# A Nanobody Against a MerR-Family Transcriptional Regulator

The target is a MerR-family transcriptional regulator from Cyanophyceae, or possibly one domain of it. Proteins of this family bind DNA and control transcription.

Target sequence: MSDSNLLAIGEVATALSRSIDTIRRWDRQGWLKPSVRQWDGTRLYRADYVAHFKRLLAQGAAPKEALEQIYAQYHTQPEKITAEAS

The binder is a nanobody, numbered sequentially along the chain shown.

Starting nanobody: QVQLVQSGGGLVQAGGSLRLSCAASVRSFIPDLMGWYRQAPGKQRELVADIARGGLALYADSGKGRFTISRDNAKNTVYLQMNRLKPEDTAVYYCHAFSVFGDDGDAWGQGTQVTVSS

A model of the two together, with the target as the first chain:
């Protein structure tokens, strides 16, 4: 956990085969939000989330469906899912 | 190329337990996700559970609360503990590995039969 890999938005875009603008749009739409946002606004994403998200997309889920599947399993622990200060 | 070698499985009475194991053959490459799918006769293959390199797991509803997935990155091995087995859990179980940045895509184990008798 303490050395959880965080991905910058460009790395997420590469992993998901999407443009950076698409990743920004998914953040705004609530379909893929950064796990950590630095004080300067930089978006950081936990690699574990991106891996599950990519697998679900590869299997045909829409981004909102993929988020919902991941969120459903962590509904009872929201602060541990969305924010972890290092 | 990642090769997945499965072990475990077999015949068990309802209410029993089984532990499945799956080892990836390449120690220098640790898959981003490892997990288990199953396919019963006449049905589509479905996710049972998978687990990311950092330990974040997802479970399908069918085994939630009864199955526990874990992985040992040092051994490049994933485990599925299946408790309180039901006849509906009877299926061929396939290990799966998935990489986020690799273009080599998925890797699948050979499959192992799990049969739960009433």
């Amino acid at each position: 956990m303490s050395d959880s890999n965080l991905l910058a938005i460009g790395e997420v875009a590469t992993a998901l085969s999407r443009s950076i603008d698409t990743i920004r749009r998914w953040d705004r739409q609530g379909w893929l939000k950064p796990s950590v946002r630095q004080w300067d606004g930089t978006r950081l994403y936990r690699a574990d989330y991106v891996a599950h998200f990519k697998r679900l997309l590869a299997q045909g889920a829409a981004p909102k469906e993929a988020l919902e599947q991941i969120y459903a399993q962590y509904h009872t622990q929201p602060e541990k899912i969305t924010a972890e200060a290092s | 190329q990642v090769q997945l070698v499965q072990s475990g499985g077999g015949l068990v009475q309802a209410g029993g337990s089984l532990r499945l194991s799956c080892a990836a053959s390449v120690r220098s490459f640790i898959p981003d996700l490892m997990g288990w799918y199953r396919q019963a006769p006449g049905k589509q293959r479905e996710l049972v559970a998978d687990i990311a390199r950092g330990g974040l797991a997802l479970y399908a509803d069918s085994g939630k609360g009864r199955f526990t997935i874990s992985r040992d990155n040092a051994k490049n091995t994933v485990y599925l503990q299946m408790n309180r087995l039901k006849p509906e859990d009877t299926a061929v179980y396939y290990c799966h590995a998935f990489s986020v940045f690799g273009d080599d895509g998925d890797a699948w184990g050979q499959g192992t039969q799990v049969t739960v008798s009433s």

The structures and effects described here are computed by a structural model; they are likely, but no experiment has verified them.

## The site

The starting nanobody was modelled against a largely helical surface of the target. A15 and A51 offer small nonpolar contacts, D48 is acidic, and K54 and R55 are basic. H52, I70, Q73 and Y74 extend the surface. CDR2 covered D48, H52 and the I70–Y74 stretch, CDR3 reached A15, A51 and K54, and L33 in CDR1 lay against A51, H52 and R55.

Each candidate below changed the running best, which was replaced only when a candidate ranked better.

## G54Y/V100A

This candidate put tyrosine at G54 in CDR2 and alanine at V100 in CDR3. It ranked far worse than the starting design, which remained the running best. G54 had made a backbone hydrogen bond to target D48, while V100 had touched A15 and A51 and bonded through its backbone to K54. The model could not place the altered binder with confidence. Tyrosine's bulk may have been hard to fit where glycine had no side chain, but the two changes were not separated.

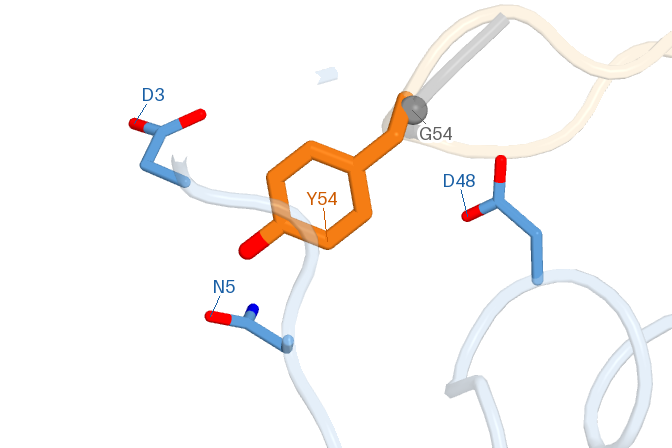
Close-up of G54Y, laid onto the earlier design's pose, with target residues D3, N5 and D48; the old side chain is gray, the new one orange and the target's residues blue. Throughout, dashed lines are the polar contacts of just the one model drawn; some don't hold up in repeat predictions, and the text doesn't count them.

## L58T/F98H

Here L58 in CDR2 became threonine and F98 in CDR3 became histidine. The pair was expected to hurt, and neither change was kept. L58 had rested on target H52, I70 and Q73; T58 kept only H52 and gained a hydrogen bond to R55. F98 had covered K54, R55 and A58, whereas H98 made only slight contact with A51 and K54. The pose also shifted, losing the bond from Y37 to target Q59. Both replacements were more polar, which probably suited these contacts less well.

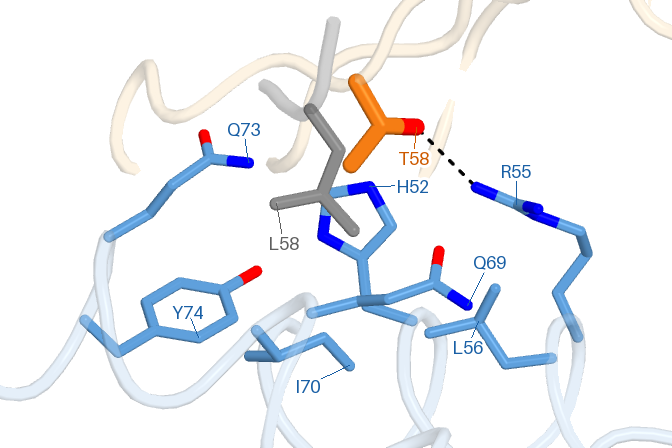
Close-up of L58T with target residues H52, R55, L56, Q69, I70, Q73 and Y74.

## R53K/G55R

Two CDR2 positions changed together, R53 to lysine and G55 to arginine. The candidate ranked about the same, so the running best stood. K53 grazed target D48 just as R53 had, and R55 of the binder kept the backbone hydrogen bond to D48 that G55 had made. The binder's L56 lost its contact with target Y49. A likely reason for the small effect is that a backbone bond need not depend on the side chain.

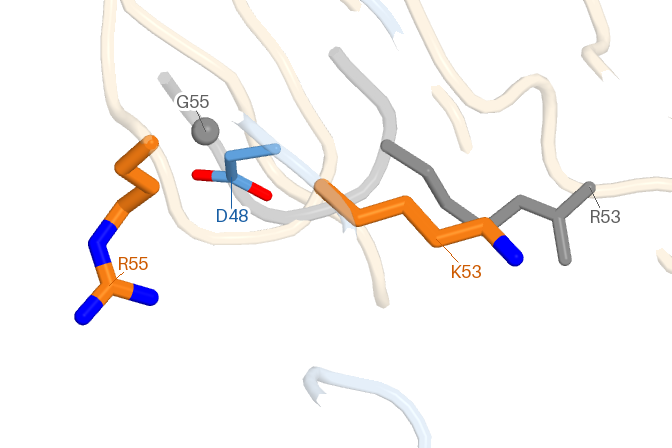
Close-up of G55R and R53K with target residue D48.

## F29S/V100L

In this candidate F29 in CDR1 became serine and V100 in CDR3 became leucine. It, too, ranked about level with the running best and was not carried forward. Position 29 had no steady target contact before or after. L100 kept V100's contacts with A15 and A51 and its backbone bond to K54, and also reached A47, V50 and the side of K54. S99 gained a backbone bond to K54. The contacts do not explain why this broader coverage brought no clear gain.

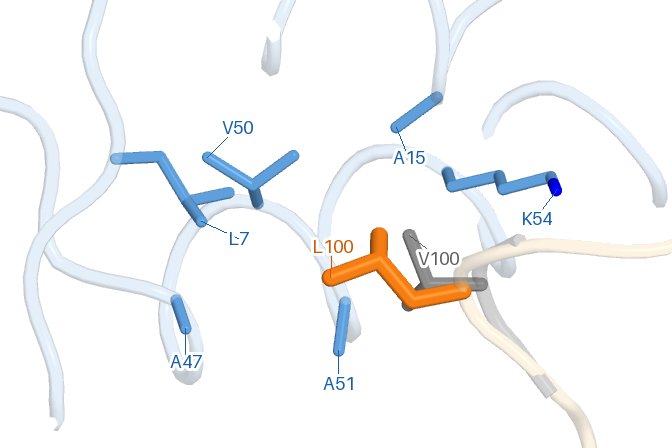
Close-up of V100L with target residues L7, A15, A47, V50, A51 and K54.

## G54V/A57M

Valine replaced G54 and methionine replaced A57, both in CDR2. The result ranked far worse and was set aside. G54 had supplied its backbone bond to D48, and A57 had only skimmed H52, Q73 and Y74; no reliable placement emerged for the new pair. With tyrosine and now valine both failing at 54, in different pairs, the position may have little room for a side chain.

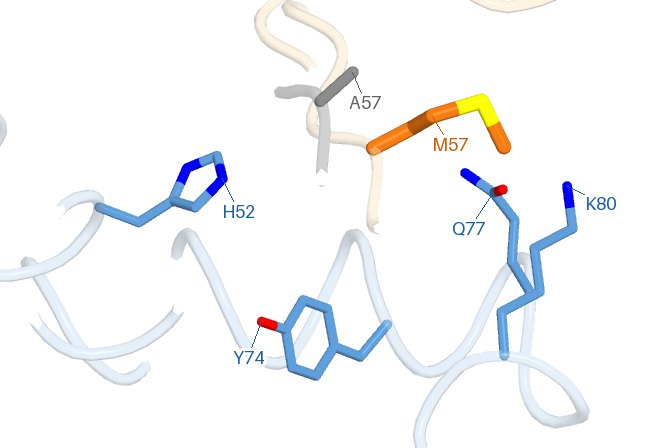
Close-up of A57M with target residues H52, Y74, Q77 and K80.

## D50Y/L58Q

This time D50 became tyrosine and L58 became glutamine, again in CDR2. The change was expected to hurt badly, and the running best was unchanged. D50 had formed a salt bridge with target R55 and a hydrogen bond to H52, while L58 had covered H52, I70 and Q73. The model lost confidence in the binding pose. Tyrosine lacks the negative charge that paired with R55, a plausible cause, though L58Q may have contributed.

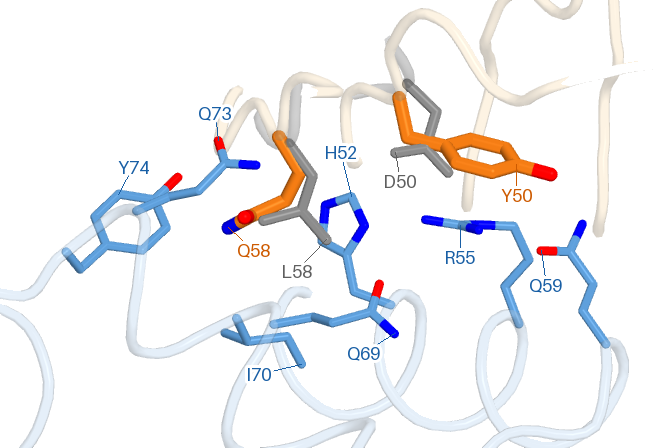
Close-up of L58Q and D50Y, laid onto the earlier design's pose, with target residues H52, R55, Q59, Q69, I70, Q73 and Y74.

## L33N/L56F

L33 in CDR1 became asparagine, and L56 in CDR2 became phenylalanine. Far worse was the ranking, and both changes were dropped. L33 had lain against A51, H52 and R55. L56 had touched D48, Y49, H52 and Y74, with backbone bonds to D48 and H52. No dependable pose was found for the pair. Asparagine's polarity may have suited A51 poorly; the part played by F56 is unresolved.

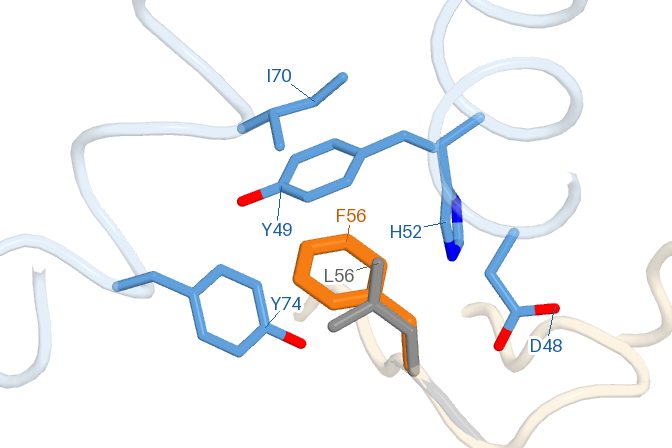
Close-up of L56F, laid onto the earlier design's pose, with target residues D48, Y49, H52, I70 and Y74.

## D50N/A57T

D50 became asparagine, close to it in size, and neighboring A57 became threonine. The candidate ranked far worse, leaving the running best in place. D50 had bridged to R55 and bonded to H52; A57 had made only light contact. The model offered no trustworthy placement. Asparagine is neutral and cannot keep the salt bridge, which may explain much of the loss, although A57T was not tested apart.

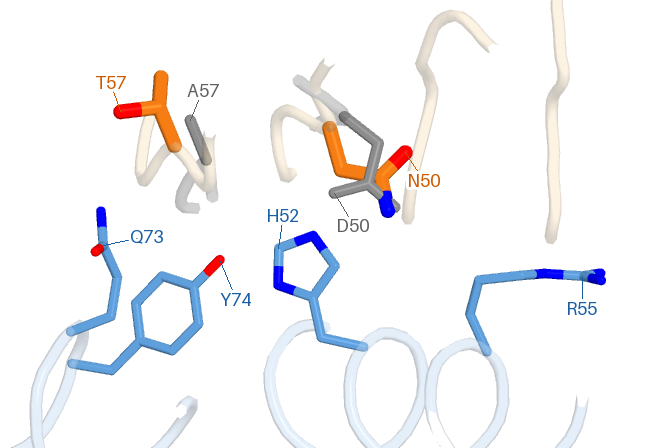
Close-up of A57T and D50N with target residues H52, R55, Q73 and Y74.

## L56E/L58E

Both CDR2 leucines, L56 and L58, became glutamate. This was predicted to be far worse, and neither glutamate was retained. The leucines had spanned a surface from D48 and H52 to I70, Q73 and Y74, and the modelled interface became uncertain without them. A negative charge at 56 would be expected to repel nearby D48, but the separate effects are unknown.

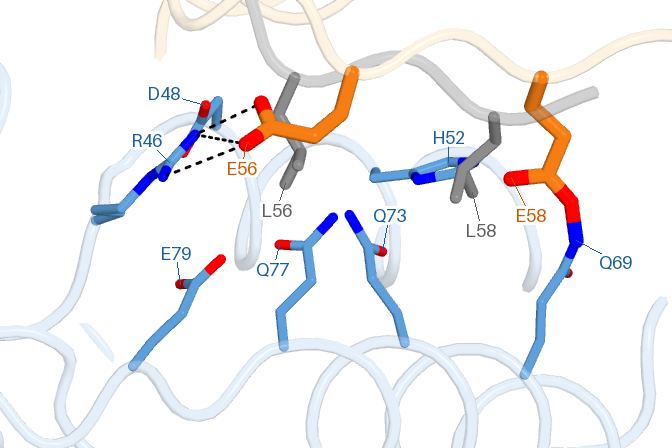
Close-up of L56E and L58E with target residues R46, D48, H52, Q69, Q73, Q77 and E79.

## L33F/I51V

Phenylalanine replaced L33 in CDR1, and valine replaced I51 in CDR2. The pair ranked far worse, so the running best stayed. L33 had contacted A51, H52 and R55, whereas I51 had only brushed H52. Again the pose could not be trusted. Both new residues are nonpolar, so polarity is not the cause; phenylalanine's larger size may be, but the contacts do not settle it.

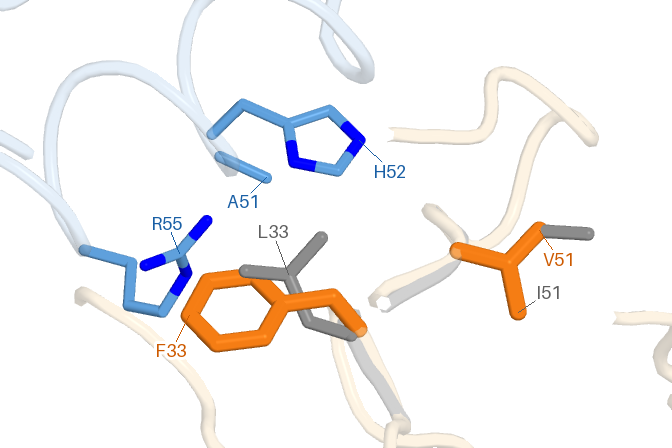
Close-up of L33F and I51V, laid onto the earlier design's pose, with target residues A51, H52 and R55.

## L58Q/Y59R

Adjacent CDR2 residues changed, L58 to glutamine and Y59 to arginine. The candidate was expected to hurt severely and was rejected. L58 had covered H52, I70 and Q73, and Y59 had made a backbone hydrogen bond to Q73. Neither contact could be confirmed in the new model. Polar glutamine was probably a poor substitute beside I70, but Y59R leaves the cause shared.

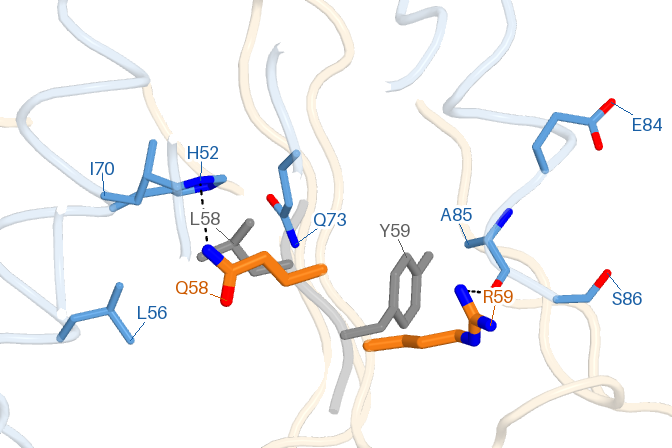
Close-up of L58Q and Y59R with target residues H52, L56, I70, Q73, E84, A85 and S86.

## L56Y/L58F

The same two leucines now became aromatic, L56 as tyrosine and L58 as phenylalanine. The candidate ranked better, and both changes were carried forward in a new running best. Y56 stayed against D48 and Y74, reached R46, Q77 and K80, and used its side chain to hydrogen-bond to the backbone of K80. F58 kept H52, I70 and Q73 and added target L56 and Q69. The larger aromatic side chains probably helped by covering more surface, but their shares cannot be divided.

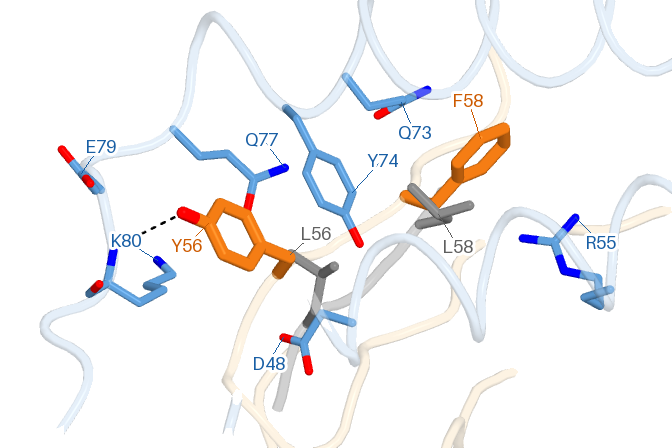
Close-up of L56Y and L58F with target residues D48, R55, Q73, Y74, Q77, E79 and K80.

## G55R/F101V

Arginine returned at G55 in CDR2, now with valine at F101 in CDR3. The combination ranked far worse, and the running best kept both original residues. G55 had bonded through its backbone to D48, while F101 had rested on L7, E11, T14 and A15. The model could not settle the pose. Since G55R had been nearly neutral beside R53K, valine's smaller nonpolar surface is the likelier problem, though this is not proven.

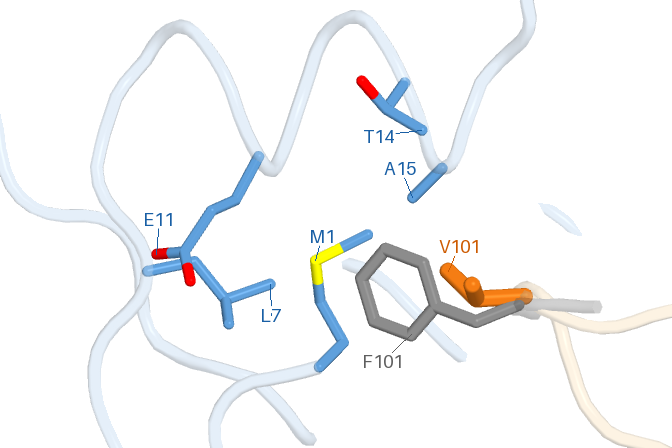
Close-up of F101V, laid onto the earlier design's pose, with target residues M1, L7, E11, T14 and A15.

## D50N/Y56Q

D50 again became asparagine, and the recently introduced Y56 became glutamine. This ranked far worse; D50 and Y56 both stayed. The salt bridge to R55 and Y56's contacts around D48, Y74 and K80 could no longer be modelled reliably. Losing the charge at 50 is a likely contributor, while the cost of losing the aromatic ring at 56 was not isolated.

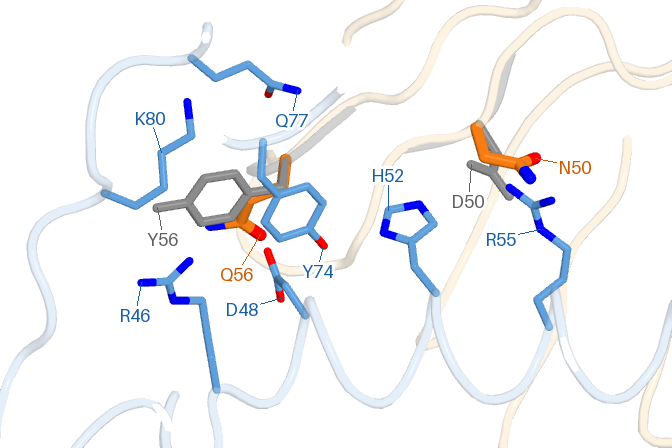
Close-up of Y56Q and D50N, laid onto the earlier design's pose, with target residues R46, D48, H52, R55, Y74, Q77 and K80.

## A57M/V100L

Methionine at A57 and leucine at V100 were tried together. The candidate ranked better, and both changes joined the running best. M57 kept A57's backbone hydrogen bond to Q77 and laid its side chain against that residue. L100 held on to A15, A51 and K54, including the backbone bond to K54, and added V50. The longer nonpolar side chains probably helped through wider contact, without showing which mattered more.

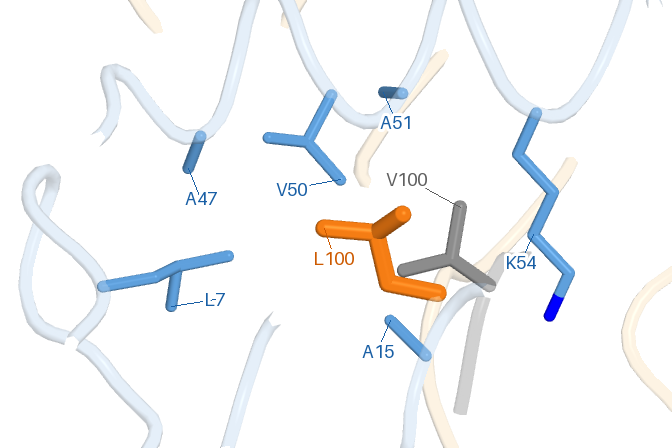
Close-up of V100L with target residues L7, A15, A47, V50, A51 and K54.

## A52T/F101R

A52 in CDR2 became threonine, and F101 in CDR3 became arginine. The pair was expected to help, and both were carried forward. A52 had only lain against D48; T52 also hydrogen-bonded to D48 and touched H52. F101's contacts with T14 and A15 gave way to a salt bridge with E11 and a side-chain bond to the backbone of L6, while contact with L7 remained. Backbone bonds from G55 and Y56 to D48 were lost. Arginine's charge, opposite to that of E11, probably helped offset this.

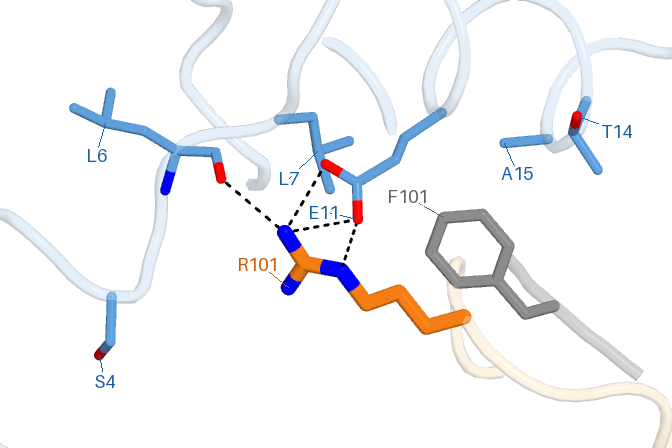
Close-up of F101R with target residues S4, L6, L7, E11, T14 and A15.

## D50E/I51K

Finally, D50 became glutamate and I51 became lysine, side by side in CDR2. The candidate ranked far worse, and neither change was kept. D50 had held its salt bridge with R55 and its bond to H52, with I51 barely meeting H52. The model again lost a confident pose. Glutamate keeps the negative charge but is longer, so length may matter as well as charge; I51K could also be responsible.

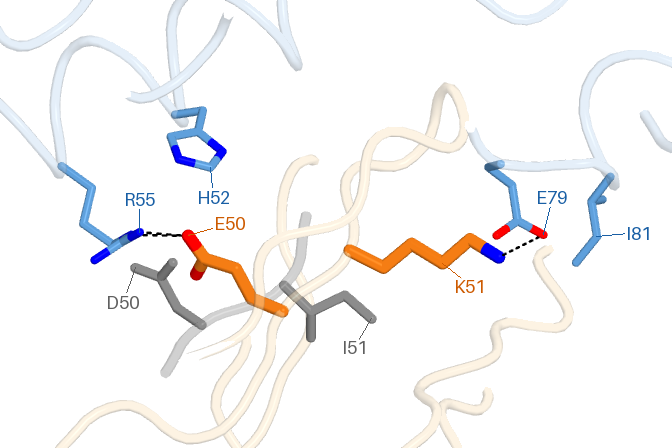
Close-up of D50E and I51K with target residues H52, R55, E79 and I81.

## The final design

The overall best was the running best after A52T/F101R. It carries A52T, L56Y, A57M, L58F, V100L and F101R, and ranked far better than the starting design.

Final nanobody: QVQLVQSGGGLVQAGGSLRLSCAASVRSFIPDLMGWYRQAPGKQRELVADITRGGYMFYADSGKGRFTISRDNAKNTVYLQMNRLKPEDTAVYYCHAFSLRGDDGDAWGQGTQVTVSS

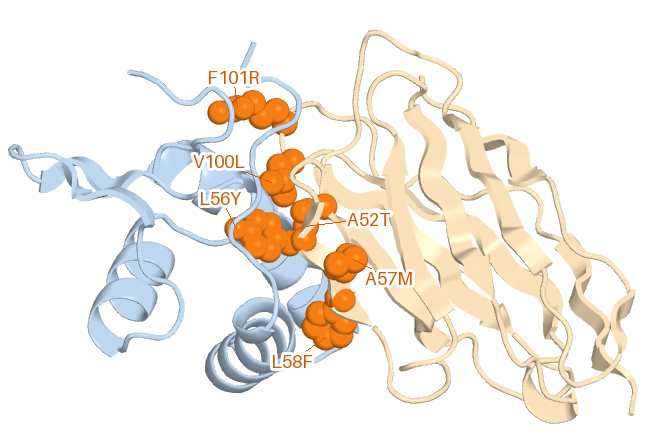
The whole final complex, with the target pale blue, the binder pale orange and the side chains that differ from the start shown as orange spheres.

## What this target wants from a binder

The predictions favor a short, negatively charged residue at 50, facing R55 and H52. Asparagine, tyrosine and glutamate all ranked far worse there, though always with a partner change. They also favor glycine at 54, where tyrosine and valine failed under the same caveat. Position 55 seems more tolerant.

At 58, a large nonpolar side chain is favored, with phenylalanine in the best design; threonine, glutamine and glutamate all accompanied losses. At 56, tyrosine suits the surface around D48, Y74 and K80. Glutamate and glutamine look like poor choices, and phenylalanine remains unresolved. Leucine is the safest choice at 33, since both asparagine and phenylalanine came with large losses.

In CDR3, leucine at 100 suits the nonpolar patch around A15, V50 and A51, though its benefit was clear only alongside A57M. Arginine at 101 can pair with E11, and phenylalanine at 98 is worth keeping. Threonine at 52 and methionine at 57 are reasonable supporting choices, but neither was tested alone.

The broad advice is to match charge at R55 and E11, cover the nonpolar surface generously, and avoid placing polar side chains at 58 or added bulk at 54.